Biochemist: The site on this riboflavin kinase, from an uncultured Sellimonas species, mixes aromatic rings, exposed backbone and charged side chains. How does a nanobody cover the greasy parts without leaving polar groups stranded?

The target sequence is: MYRLEGIIVHGKGNGRKVGMPTANLQYEEGAELPGRGVYGVIAWVDGKRYAGVTNVGTRPSVDNDPKVTVETYLPGVDMDLYGKEMKIEFHLFLRGIQKFESLAEVKKQVDRDVRRTRDYFRDRFPGGVDNHEEERTEEN

The starting nanobody, numbered sequentially along its chain, is: EVQLQASGGGLVQAGGSLRLSCAASRSLSDFLQLGWYRQAPGKQRELVASIPSNNFKIYPDSVKGRFAISRDNAENTVYLQMNSLKPEDTAVYYCNTIDEDNREFWGQGTQVTVSS

Folding the sequences together gives this model.
């Protein structure tokens, strides 16, 4: 698998507004980056293995040089992970990057991304992942 | 509706090569991801190669450097070039696609058998 690693840092916080905080990866200068898109991933933090959704995108910088951002949502995981090392394995391309009219639409799409990712790993990784389950899901 | 026709499997000696083809009934540009999976008897289906719409190719470590995925948009065909084949590559190989609505489509498998 393609793997990218670095330190978890704070991002812009838009995910926090919908209860979906993200772990932003500070990767090494010159690292080979995957193409822009949304991926189903396995993230390793502190010896635990989590299923997650990673957005590889860009954001404006003060220098007008777009910076490639790597933002990972780990469902059911406490985001008190800042400063820790994370390794991301890229397993599944979910979709291209989309613009949304509201944070509610963002949450709806991320919920679909999470379901797709967990379904993929359930069928292909029988050893499981360390994420906590969502008690409120009605997709059962 | 999407139809995928996989072909090119067969019997080959270890160290040999095969090229698998997957013809799609629609333009390949309609898909977000094109991929190959394999399943050996008694094992789970695993990704072999993926080419998403951004052309960043994904390979598991077991095949990286030996297998190459490619596409021919004019022929609506996805290829898997398999080199340096090993007995552990013996499996049924399936092509798949994912459309913009995140629906998966699967071709019928093609058997690859690698003998010593």

Structural biologist: We can examine that swap by swap, comparing each variant with the current lead. All the structures and outcomes are computed, and none is measured.

Biochemist: Take the binder's Leu32 to Gly in CDR1, with Phe56 to Asn in CDR2. The leucine rests on target Phe93, the phenylalanine on target Tyr2 and Pro34. Good or bad for binding?

Structural biologist: Very bad, in the prediction. No reliable complex emerges. Losing nonpolar surface is a plausible cause, but we cannot blame either swap alone.

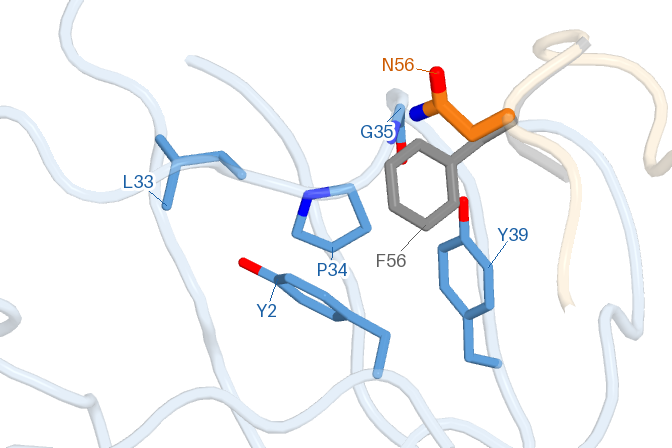
Phe56 to Asn near target Tyr2 and Pro34, with the old side chain gray, the new one orange and target residues blue. These views use one predicted model apiece and draw its polar contacts as dashes; the text goes by what most predictions agree on, which may be fewer bonds.

Biochemist: In CDR3, Asn102 lies against target Arg116. If we change Asn102 to Arg, do we lose affinity?

Structural biologist: No, predicted affinity is about the same, and the lead stays. The arginine hydrogen-bonds to the target's Leu94 backbone but sits near its Arg95 and Arg116. Repulsion may cancel the benefit.

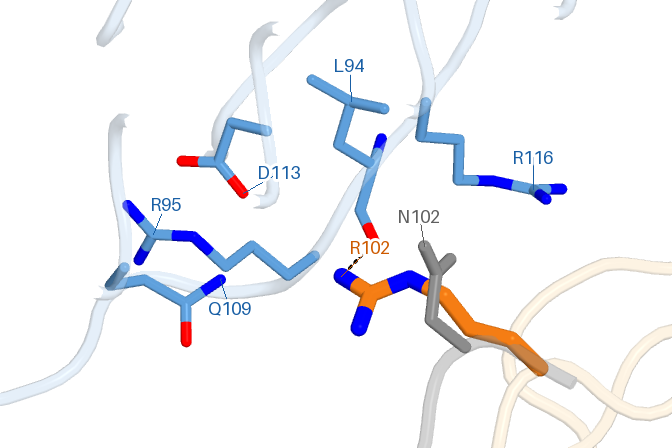
Asn102 to Arg beside target Leu94, Arg95 and Arg116.

Biochemist: Ser53 in CDR2 only grazes target Phe93. How does Ser53 to Pro alter the interaction?

Structural biologist: The modelled interaction is diminished. Proline does pack against Phe93, so contact alone doesn't explain it. Its ring may constrain the loop unfavorably.

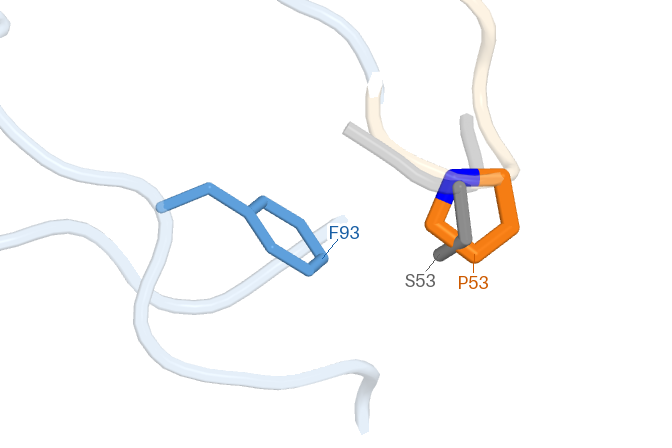
Ser53 to Pro beside target Phe93.

Biochemist: After Phe56 to Met alone, replacing the ring on target Tyr2 and Pro34, does the nanobody bind more or less avidly?

Structural biologist: Far less avidly, the prediction suggests, with no dependable placement. Methionine is nonpolar too, so the shape of the side chain probably matters.

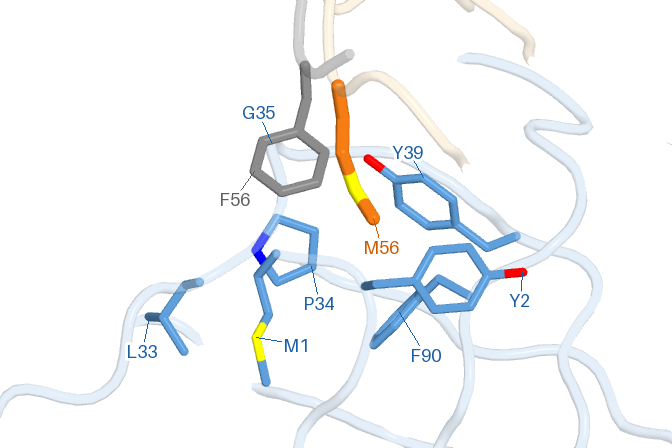
Phe56 to Met near target Tyr2, Pro34 and Phe90.

Biochemist: Now Phe56 to Gly, removing that same ring, with Tyr59 to Phe. Tyr59 pairs backbone to backbone with target Met1. Good or bad?

Structural biologist: Bad, as modelled. Phe59 keeps the pairing, but Gly56 makes no lasting contact and binder Asp61 loses its bond to Met1. New hydrogen bonds, from binder Gln33 to target Phe93 and binder Tyr37 to target Tyr120, evidently don't compensate. I suspect the missing ring, though the swaps come together.

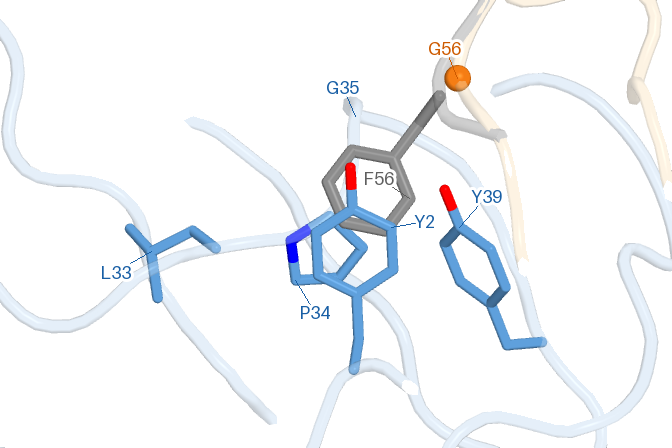
Phe56 to Gly near target Tyr2 and Pro34.

Biochemist: Pro52 in CDR2 sits against target Phe93. If we change Pro52 to Leu, do we lose affinity?

Structural biologist: Yes, predicted affinity falls sharply, and the binder finds no convincing position. Perhaps a branched side chain fits poorly against this aromatic surface.

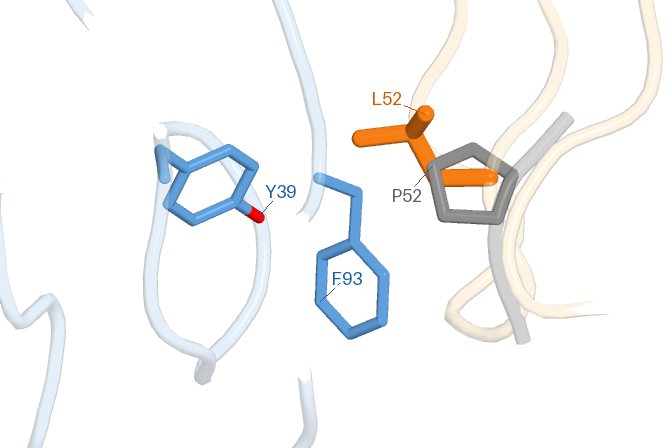
Pro52 to Leu near target Tyr39 and Phe93.

Biochemist: Asn54 in CDR2 hydrogen-bonds to target Tyr39 and the backbone of target Gly35 and Arg36. What does Asn54 to Lys do to the interaction?

Structural biologist: It is predicted to enhance it, and this becomes the current lead. Lysine itself holds no steady contact, but the binder shifts. Its framework Gln44 bonds to the target's Asp119 backbone, while its Leu47 meets target Leu92 and Tyr120. The gain probably comes from that repositioning.

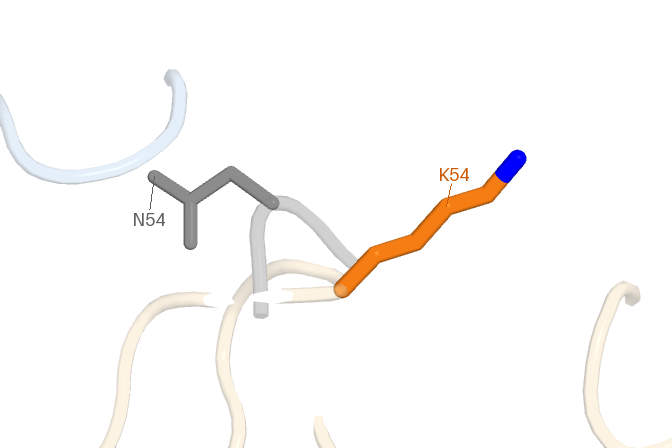
Asn54 to Lys, with no target residue near enough to draw.

Biochemist: Ser53 now brushes target Gly35. After Ser53 to Leu, is binding more or less avid?

Structural biologist: Much less avid, it seems, as the model yields no trustworthy complex. Leucine may be too bulky beside that target loop.

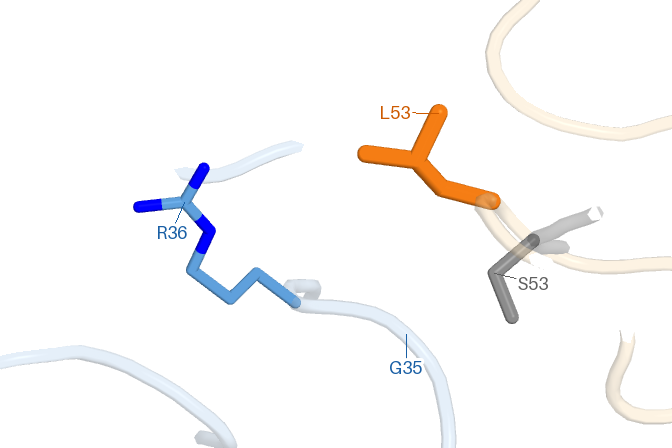
Ser53 to Leu near target Gly35 and Arg36.

Biochemist: Consider Ile58 to Met with Glu104 to Leu. Ile58 in CDR2 contacts target Tyr39 and His91, and Glu104 in CDR3 forms a salt bridge with target Arg116. Good or bad?

Structural biologist: Very bad, by prediction, with no settled docking. Leucine cannot form the salt bridge, and methionine may pack less snugly. Either could be responsible.

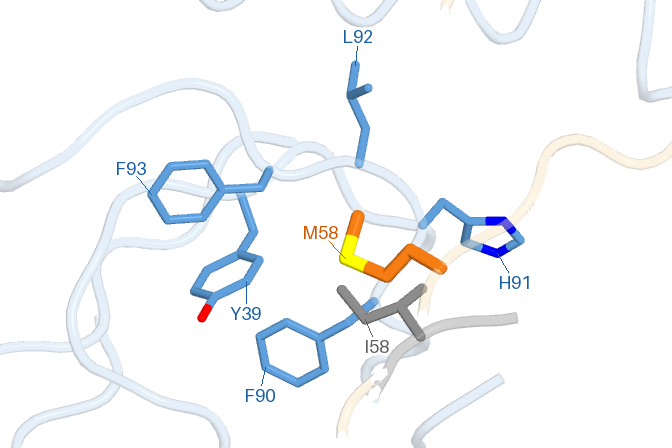
Ile58 to Met near target Tyr39, His91 and Phe93.

Biochemist: In this lead, Pro52 touches target Tyr39 and Phe93, while Asn102 lies on target Arg95 and Gly96, bonding to the latter's backbone. If we change Pro52 to Phe and Asn102 to Gly, do we lose affinity?

Structural biologist: No, we gain predicted affinity, and both swaps carry forward. Phe52 spreads across target Pro34, Tyr39, Phe90, His91 and Phe93, and the Gly102 backbone bonds to target Arg116. The binder shifts again, trading the recent Gln44 and Leu47 contacts for hydrogen bonds from its Gln33 to the target's His91 and Phe93 backbone, and from its Tyr37 to target Tyr120. A flat ring plausibly suits this patch where leucine did not, but the credit belongs to the pair.

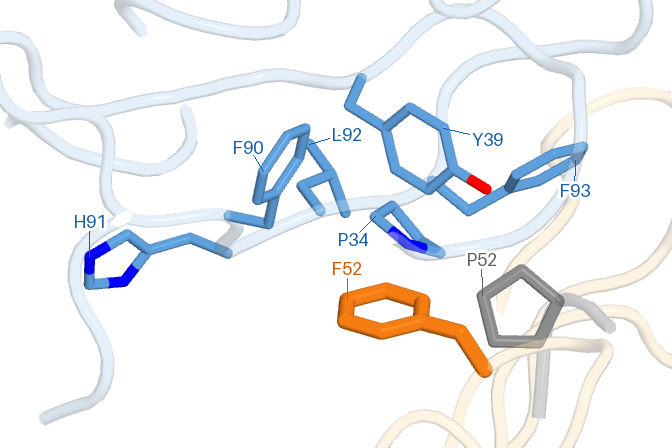
Pro52 to Phe among target Pro34, Tyr39, Phe90, His91 and Phe93.

Biochemist: Phe56 now nestles among target Tyr2, Glu32, Leu33, Pro34 and Phe90. How does Phe56 to Trp affect the interaction?

Structural biologist: The computed interaction is greatly diminished, leaving no credible arrangement. The larger ring may not fit. Considering methionine as well, this spot seems to select for both shape and size.

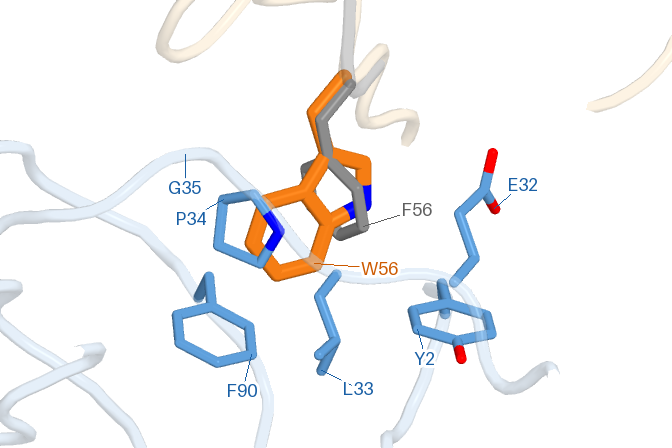
Phe56 to Trp near target Tyr2, Glu32, Leu33, Pro34 and Phe90.

Biochemist: Glu104 now scarcely reaches target Arg116. After Glu104 to Asp, more or less avid?

Structural biologist: More avid, the model suggests, so this is the current lead. Asp104 forms a salt bridge with target Arg124, despite the like charge of target Asp123 nearby. Binder Tyr37 also engages Arg124 and binder Ser53 bonds to target Tyr39, while Gly102 loses its bond to Arg116. The shorter side chain seems to place its charge better.

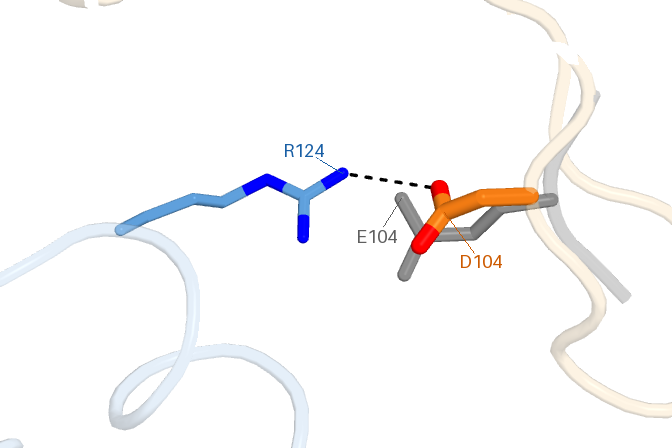
Glu104 to Asp beside target Arg124.

Biochemist: Try Ser53 to Tyr with Asn96 to Asp. Ser53 now bonds to target Tyr39 and the Gly35 backbone and touches target Phe93. Asn96 in CDR3 just skims target Arg124. Good or bad?

Structural biologist: Very bad, as computed, and no reliable complex forms. Tyrosine could crowd the serine's niche, though the added charge might also contribute.

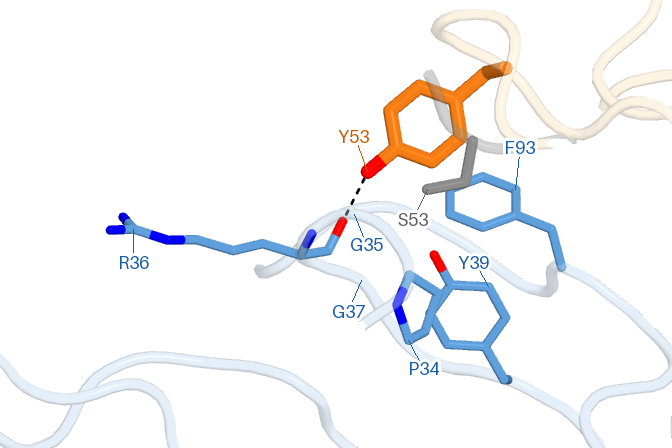
Ser53 to Tyr near target Gly35, Tyr39 and Phe93.

Biochemist: If we change Ser53 to Leu in this lead, where the serine has those same partners, do we lose affinity?

Structural biologist: Yes, predicted affinity drops steeply. Leucine makes no persistent contact, binder Gln33 comes off target Leu92, and binder Ile58 leaves target Met1. Since leucine also fares poorly when serine has no such hydrogen bonds, bulk is the likelier common cause.

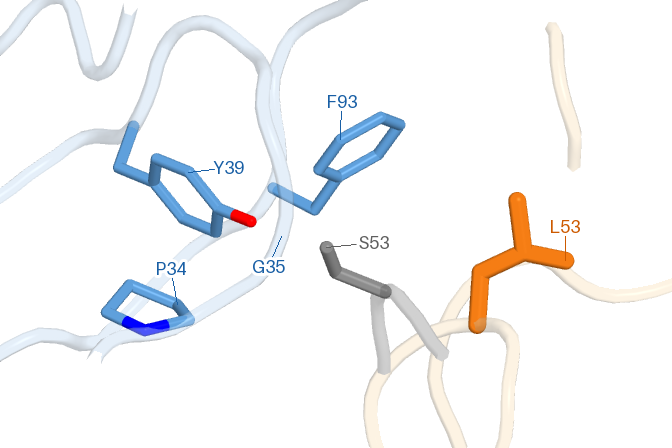
Ser53 to Leu near target Gly35, Tyr39 and Phe93.

Biochemist: Asp104 pairs with target Arg124, close to target Asp123. How does Asp104 to Tyr alter the interaction?

Structural biologist: It is greatly diminished in the prediction, which cannot place the binder with confidence. Tyrosine removes the charge and adds bulk, so a compact acid probably suits this helix better.

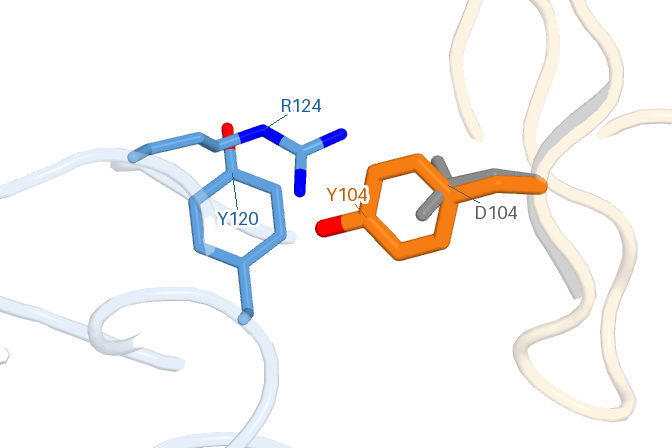
Asp104 to Tyr near target Tyr120 and Arg124.

Biochemist: Lys54 now leans on target Gly35. After Lys54 to Asn, restoring the original residue, more or less avid?

Structural biologist: More avid, by prediction, and it becomes the current lead. Asn54 bonds to target Tyr39 as binder Ser53 gives up its bonds to Tyr39 and Gly35, and binder Ile58 settles on target His91. The preference at 54 has reversed, presumably because the intervening swaps change how the loop meets the target.

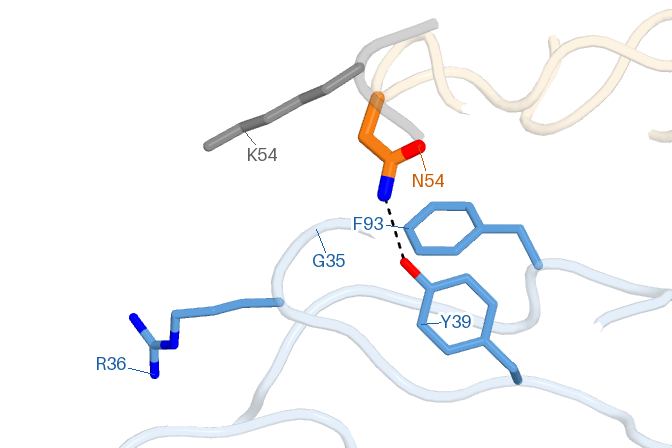
Lys54 to Asn near target Gly35, Arg36 and Tyr39.

Biochemist: Leu32 still rests on target Phe93. Is Leu32 to Asn good or bad for binding?

Structural biologist: Neither, as predicted, so the lead keeps leucine. Asparagine still touches Phe93 and adds hydrogen bonds to the target's Phe93 and Leu94 backbone, while binder Phe52 reaches target Leu92. Those gains may only repay the cost of stripping water from the amide.

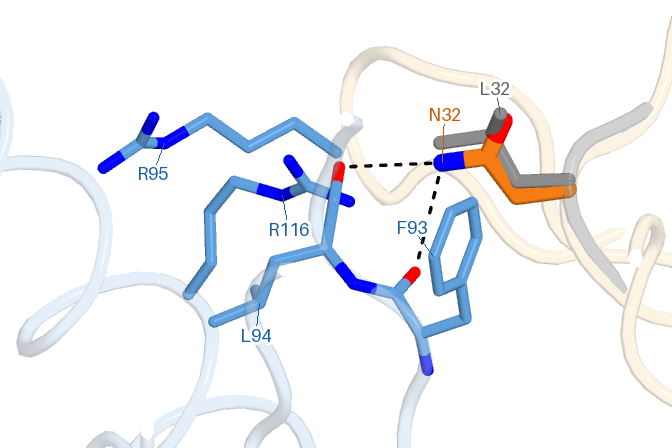
Leu32 to Asn beside target Phe93 and Leu94.

Biochemist: Which design comes out best overall?

Structural biologist: The one carrying Pro52 to Phe, Asn102 to Gly and Glu104 to Asp, with Asn54 restored. Its modelled interface is confident and far better than the starting one.

Its sequence is: EVQLQASGGGLVQAGGSLRLSCAASRSLSDFLQLGWYRQAPGKQRELVASIFSNNFKIYPDSVKGRFAISRDNAENTVYLQMNSLKPEDTAVYYCNTIDEDGRDFWGQGTQVTVSS

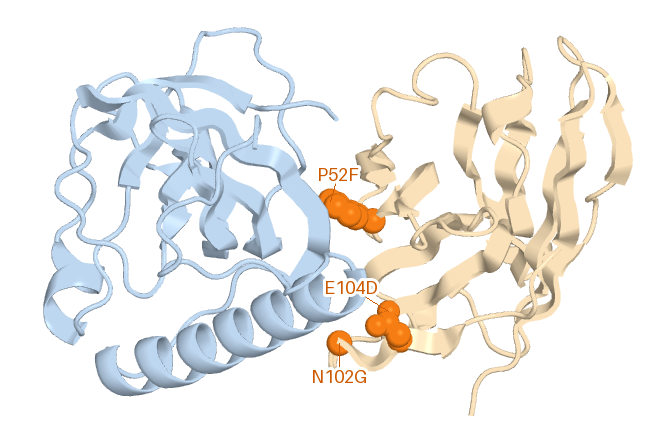
The final complex, with the target pale blue, the binder pale orange and side chains that differ from the start as orange spheres.

Biochemist: So what does this target want from a binder?

Structural biologist: The predictions favor aromatic packing flanked by well-placed polar groups. Binder Phe52, introduced together with Gly102, covers target Tyr39, His91 and Phe93, and binder Phe56 fits against target Glu32, Leu33 and Pro34. Binder Ile58 and Ile98 add nonpolar contact with target His91, Leu92 and Tyr120, while position 32 accepts leucine or asparagine against Phe93.

Around that core, binder Gln33 bonds to the target's exposed strand backbone, and Asn54, in this setting, to target Tyr39. On the target's helical side, binder Tyr37 bonds to Tyr120 and Arg124, and a short acid at binder position 104 pairs with Arg124.

The predictions argue against leucine at 52, proline or bulky residues at 53, replacing the phenylalanine at 56, and large uncharged side chains at 104.